A glutamate on a loop of the target, a GCN5-related N-acetyltransferase from Clostridiaceae, reaches toward the start of the third helix of a 65-residue minibinder. Every structure and binding effect described here is computed, and none has been measured.

Target: MKLKKEGGENMAEMIIEKDDTVFYVTEPKDLEEIIEIEKVQYDSENRRFVYLWPMERHLESIDCKDELHMTIKHKETQEVIGYVILSGLTEEHDVIEFDRIALKIQGKGYGRKSVQLIKSLCFEKLGCNRLWLDVFDYNTKAFELYKSEDFIHEGTLRQCKKYNGKYHAMHLMSMLREEYFA

Starting binder: EPRLFGDSPDWADNKAYAEELVQKMGPDSEDGRRVQRLLAEYEASGGKSVLIAIMIRRILVKYAR

Co-folded model of the target and the binder:
Amino acid sequence: MKLKKEGGENMAEMIIEKDDTVFYVTEPKDLEEIIEIEKVQYDSENRRFVYLWPMERHLESIDCKDELHMTIKHKETQEVIGYVILSGLTEEHDVIEFDRIALKIQGKGYGRKSVQLIKSLCFEKLGCNRLWLDVFDYNTKAFELYKSEDFIHEGTLRQCKKYNGKYHAMHLMSMLREEYFA
Amino acid sequence: EPRLFGDSPDWADNKAYAEELVQKMGPDSEDGRRVQRLLAEYEASGGKSVLIAIMIRRILVKYAR
């Protein structure tokens, strides 16, 4: 199964693919670019879409049984498109959290394609009853994308985050196995 | 390095753990058959597939003590 090419090149493990887009298991060598993508994830009002993680936290995630850190790449060019983290993989209640996504390339449909791949991965390959996420209330594009991809808005955690002197809410959204396969 | 199903980094220990739980769930049960198939696929992958290890672990957690 694992054949090294002449010249010693190793390929990252492919997890799932659709069209020109592939999720690979993240390797430490991917993290420099991933951190750069993460640094620019905020709106025009300097409100963050994702927390900044130091290199050590990303490395911890790669080695963590409860988390799956994936790098999104273009299939043919291997250009990094973004990354995804799932968590809750060791809990006993058949729940997976869609914990984090950040994309280098905006406005080209990669967000929707990535959400579709995440649903397929979680329900069809990993197996779960519930896939859930939270999203900042000001991240309206992501919230509307998740709704259009059939996630159900369960509620809103009022003023659960504070930064830059302001309080912010998080929308809680989920999808159940019976809804995915309906 | 691949993430395994038990507390040990050693494949033999993790395989034995998985096989013990297959007996608990029933080797002919749906989960038992699935774990056995996934273990074979894991070994065929060279014992390094992150995805297959996760899939096995998620089944095993339902039968852990």

That glutamate, target E13, hydrogen-bonds to binder S49 and the backbone of V50 and L51. The helix continues across the target's nonpolar I15, V25, L68 and L89, while a loop near the binder's N-terminus meets target K65. Each candidate is compared with the reference, the best design so far.

## Candidate 1: G6F and M55I

Binder G6 hydrogen-bonds through its backbone to target K65, and M55 grazes target K125 and L126. Should we expect G6F with M55I to leave binding intact, or change it?

Change it, for the better in the prediction, and both enter the reference. F6 only brushes K65, but I55 rests against L126. That nonpolar contact may help, though neither substitution is tested alone.

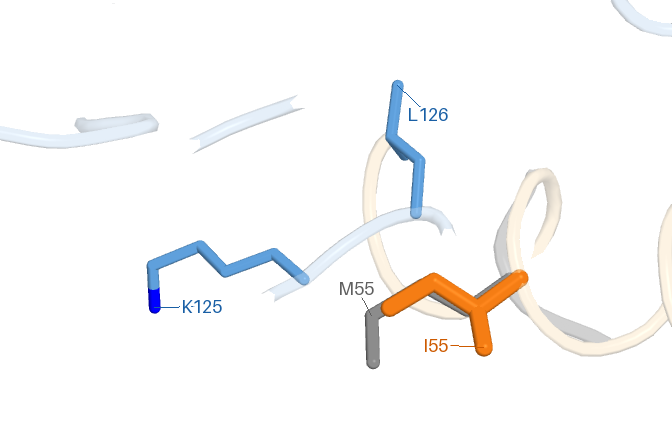
M55I beside target K125 and L126, with the old side chain gray, the new one orange and target residues blue. Throughout, dashed lines are the polar contacts of just the one model drawn; the text follows the consensus of the predictions, so the two can differ.

## Candidate 2: K48R

Binder K48, in a loop, lightly touches target K2, L3 and E13. With K48R, would the complex be more or less stable?

About equally stable, as modelled, so K48 stays. The arginine just skims E13, and keeping a positive charge at the interface's edge probably changes little.

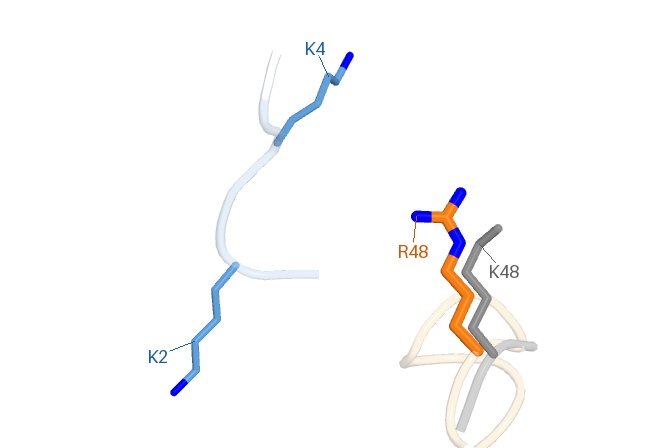
K48R near target K2 and K4.

## Candidate 3: R34A

On the binder's second helix, R34 makes glancing contact with target K125. Will the target be bound less tightly after R34A?

No, predicted binding is about equally tight, and the reference stands. Alanine has no lasting target contact, suggesting that the arginine contributes little.

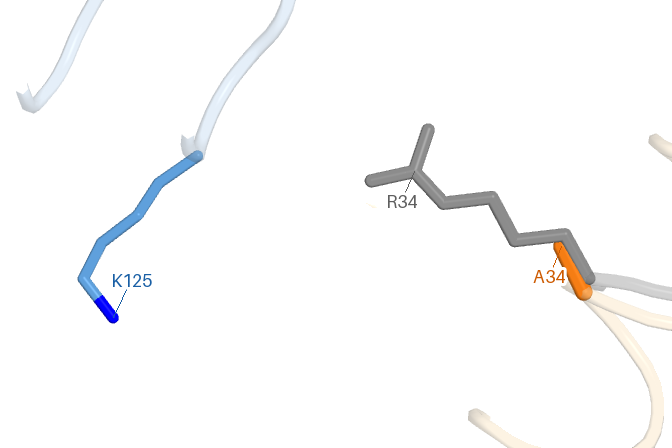
R34A near target K125.

## Candidate 4: L4Y and R57H

Binder loop residue L4 lies against target K65 and T90, and R57, on the third helix, also meets K65. True or false: L4Y with R57H would boost affinity?

False; predicted affinity falls, and both are dropped. Each new ring sits against T90, so losing the packing around K65 may be the cost.

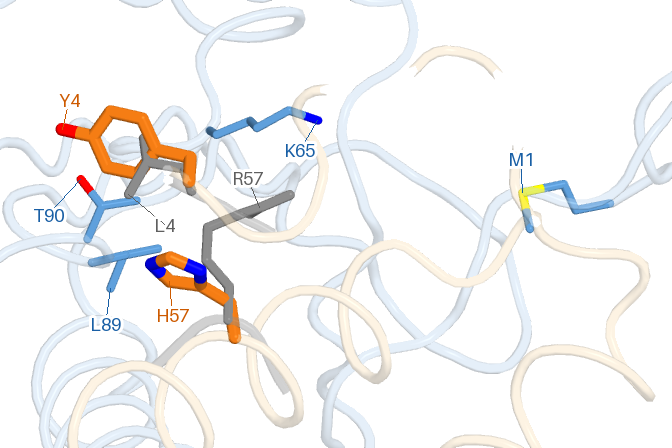
L4Y and R57H with target K65, L89 and T90.

## Candidate 5: F6Q

Binder F6 has only fleeting contact with target K65. Should we expect F6Q to change binding?

Yes, predicted binding improves, and Q6 joins the reference. Glutamine touches K65 just as lightly, so contacts don't explain the gain. A polar side chain may simply suit this loop better.

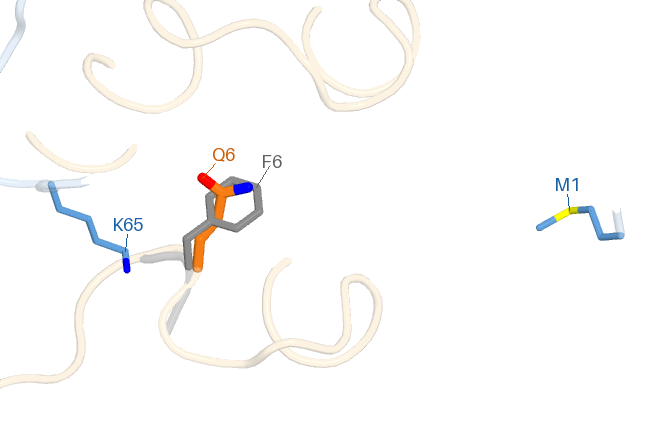
F6Q near target M1 and K65.

## Candidate 6: S49Y and L51V

Binder S49 and the backbone of L51 hydrogen-bond to target E13, while the leucine side chain meets target I15. Would S49Y with L51V make the complex more or less stable?

Less stable, by prediction, so neither is kept. V51 retains leucine's contacts and adds target K125, but Y49 leans on E13 without hydrogen-bonding. Serine's short reach may place its hydroxyl better.

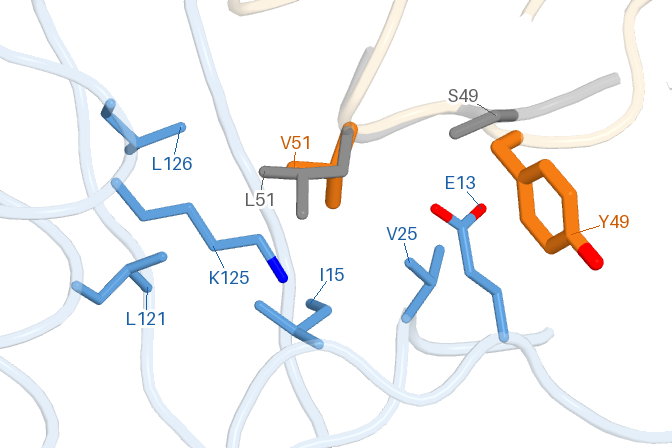
S49Y and L51V with target E13, I15 and K125.

## Candidate 7: L4D and V50K

Binder L4 contacts target K65 and T90; V50 rests on target V25, its backbone bonded to target E13. Will binding be looser after L4D and V50K?

Yes, computed binding weakens, and the reference holds. D4 forms a salt bridge with K65 but leaves T90. K50 keeps valine's contacts, reaches target L68 and hydrogen-bonds to the backbone of target I62. Pulling these charges out of water may cost more than the new bonds repay.

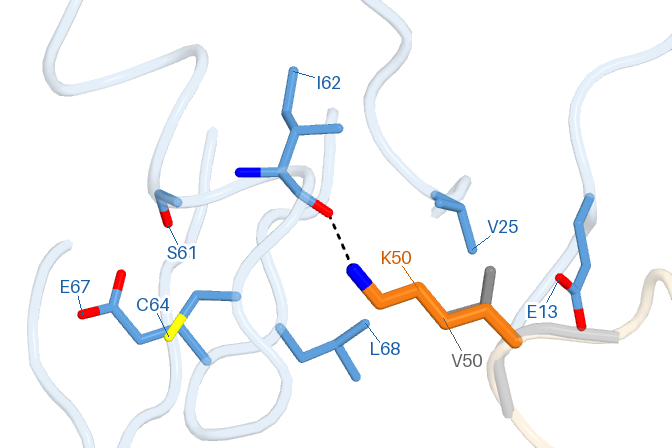
V50K among target E13, V25, I62 and L68.

## Candidate 8: R58Q and K62S

On the third helix, binder R58 hydrogen-bonds to the target backbone at L89 and G127 and lies against target I96; K62 grazes target D94. True or false: R58Q with K62S would raise affinity?

False; predicted affinity drops sharply, and the pair is discarded. Q58 bonds and packs only with L89. S62 hydrogen-bonds to D94 and binder R65 meets target E92, but these apparently cannot replace arginine's reach.

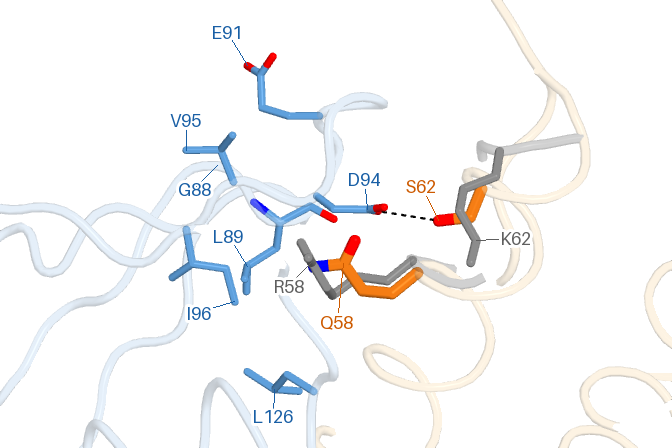
R58Q and K62S with target L89, D94 and I96.

## Candidate 9: L51Y and I54L

Binder L51 covers target I15, and I54, a helical turn along, covers target L68 and L89. Should we expect L51Y with I54L to alter binding?

No, modelled binding stays about level, and the reference is unchanged. The old contacts persist, with Y51 adding target L121 and L54 adding target L126. Either the extra packing brings little, or the substitutions offset each other.

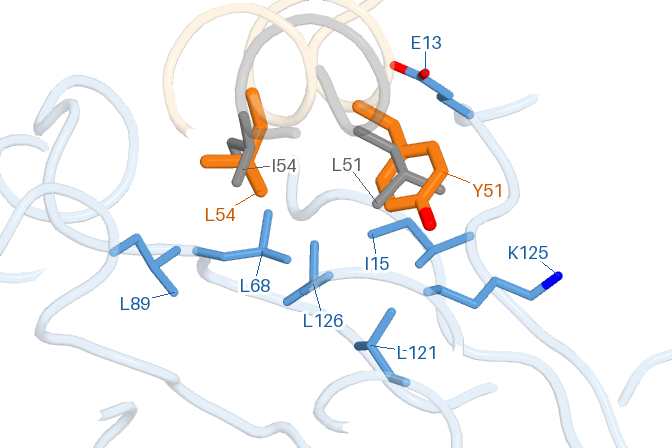
L51Y and I54L with target I15, L68, L89, L121 and L126.

## Candidate 10: L4N and V50E

Binder L4 sits against target K65 and T90, and V50 against target V25. With L4N and V50E, would the complex gain or lose stability?

It is predicted to lose a great deal, so neither carries forward. N4 has no stable hold on the target. E50 preserves valine's contacts but puts a negative charge beside nonpolar V25 and acidic target E13, probably an unfavorable setting.

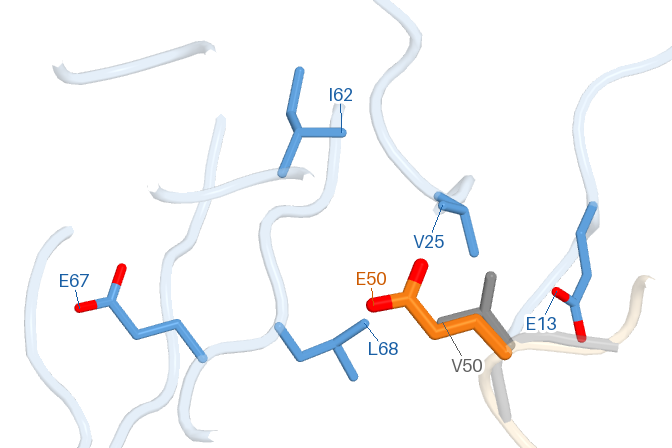
V50E near target E13, V25 and E67.

## Candidate 11: D13E and I55Q

The binder's own D13, on its first helix, has no consistent target contact, while I55 rests on target L126. Will the target be held less tightly after D13E and I55Q?

No, more tightly in the prediction, making this the reference. Q55 hydrogen-bonds to the backbone of target K125. Binder Q6 gains a backbone bond to target K65, K62 forms a salt bridge with target D94, and R58 trades target G127 for G88. The new glutamate still makes no steady contact, so Q55 seems the likelier cause, though it is not isolated.

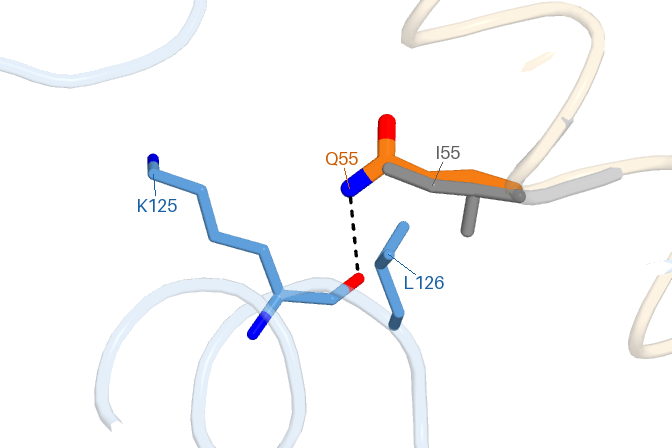
I55Q beside target K125 and L126.

## Candidate 12: F5L and R58A

Binder F5 brushes target K65; R58 bonds to the target backbone at G88, L89 and L126 and touches target I96. True or false: F5L with R58A would improve affinity?

False; computed affinity plunges, and both are rejected. L5 still grazes K65, but A58 loses arginine's contacts, and binder L4 and Q6 release K65. As in candidate 8, removing arginine probably strips away an anchor.

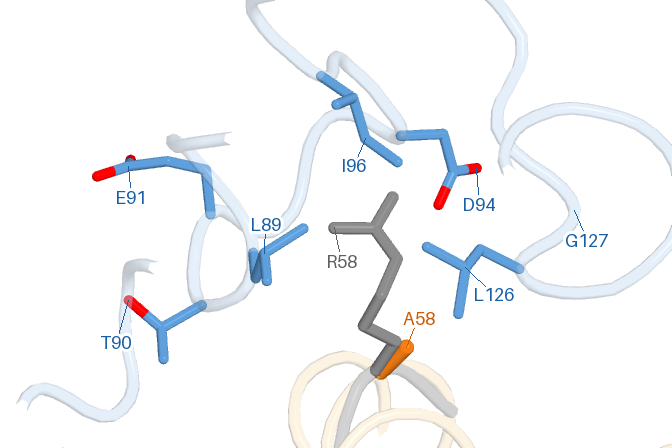
R58A with target L89, I96, L126 and G127.

## Candidate 13: L51Y

Binder L51 meets target I15 with its side chain and target E13 with its backbone. Should we expect L51Y alone to leave binding intact?

No, predicted binding is far worse, so leucine stays. Tyrosine adds target L121 and L126, but binder Q55 and Q6 lose their hydrogen bonds, and R58 shifts from target G88 to G127. Candidate 9 tolerates this ring alongside L54 and I55, so its fit probably depends on its neighbors.

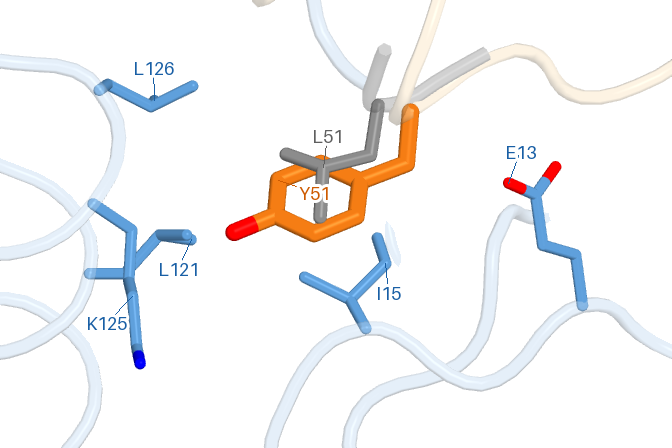
L51Y among target I15, L121, K125 and L126.

## Candidate 14: L4F and L51F

Binder L4 touches target K65 and T90, and L51 touches target I15. Would L4F with L51F make the complex more or less stable?

Much less stable, as modelled, and neither is retained. F4 keeps the same partners, while F51 spreads onto target L121, K125 and L126. Binder Q55 loses its hydrogen bond and K62 its salt bridge, suggesting that the added bulk displaces the helix.

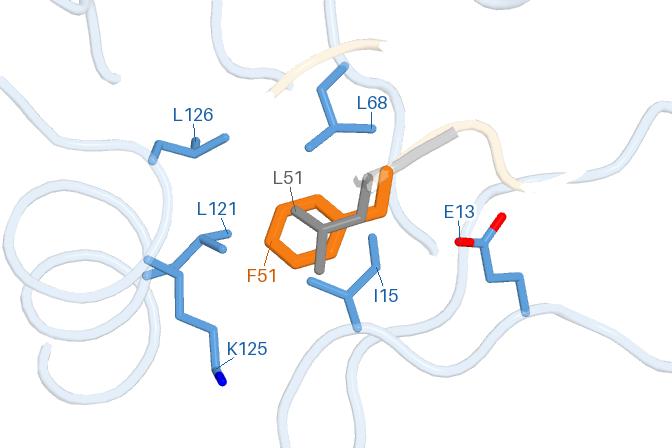
L51F among target I15, L121, K125 and L126.

## Candidate 15: D7M

Binder loop residue D7 only skims target K65. Will binding be weaker after D7M?

Yes, far weaker by prediction, so D7 remains. Methionine finds no steady partner, and binder Q6, R58 and K62 lose their bonds to target K65, G88 and D94, respectively. Aspartate may shape the loop or attract K65 from a distance.

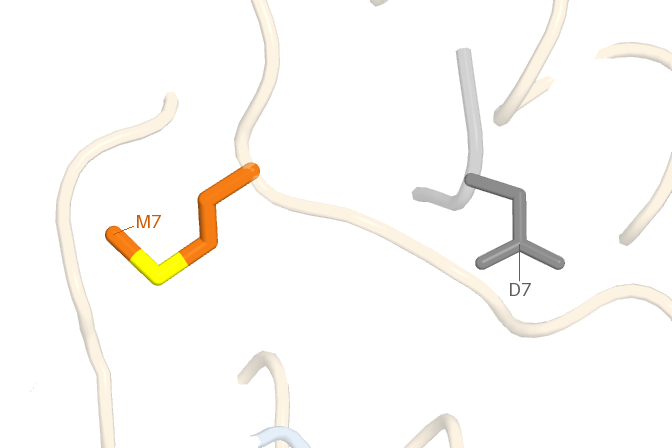
D7M, with the old binder laid onto the new pose and no target residue close enough to draw.

## Candidate 16: F5M and L51I

Binder F5 lightly contacts target K65, and L51 rests on target I15. True or false: F5M with L51I would increase affinity?

False; predicted affinity falls steeply, and the reference stays. I51 adds packing against target E13, V25, L68 and K125, but binder L4, M5 and Q6 lose their contacts with K65. That lysine now meets binder D7 and lies near positively charged R57. Loop rearrangement and charge repulsion may outweigh the packing.

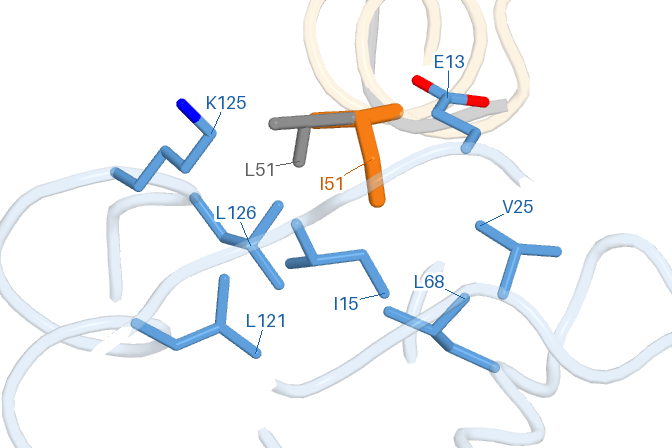
L51I among target E13, I15, V25, L68 and K125.

## What the predictions favor

The best design is candidate 11, which carries G6Q, D13E and M55Q and is predicted to bind far better than the start.

Final binder: EPRLFQDSPDWAENKAYAEELVQKMGPDSEDGRRVQRLLAEYEASGGKSVLIAIQIRRILVKYAR

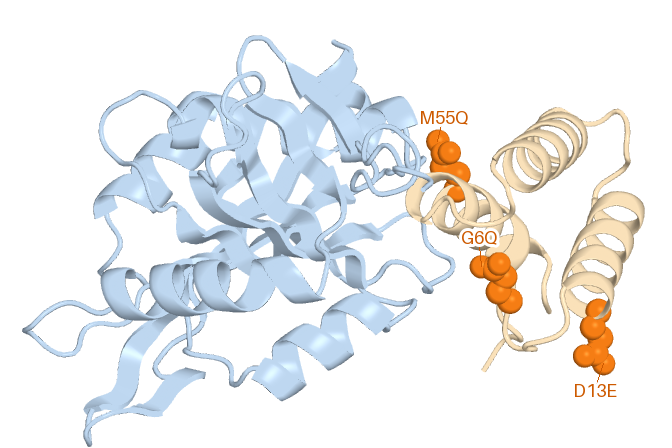
The whole final complex, target pale blue and binder pale orange, with side chains that differ from the start as orange spheres.

The predictions favor a helix that begins at target E13, with a small hydrogen-bonding residue at binder position 49 and aliphatic side chains at 50, 51 and 54 over the nonpolar patch. Farther along, they favor polar reach: glutamine at 55 and especially arginine at 58 for the target's backbone, and lysine at 62 for target D94. Around target K65, the preferred binder keeps L4, F5 and R57, with single substitutions directly supporting Q6 and D7.

They disfavor shortening R58, placing a charge at 50 or replacing L4, although these lessons come from paired substitutions. They also disfavor an aromatic ring at 51 alongside Q55, where added packing comes with lost hydrogen bonds elsewhere.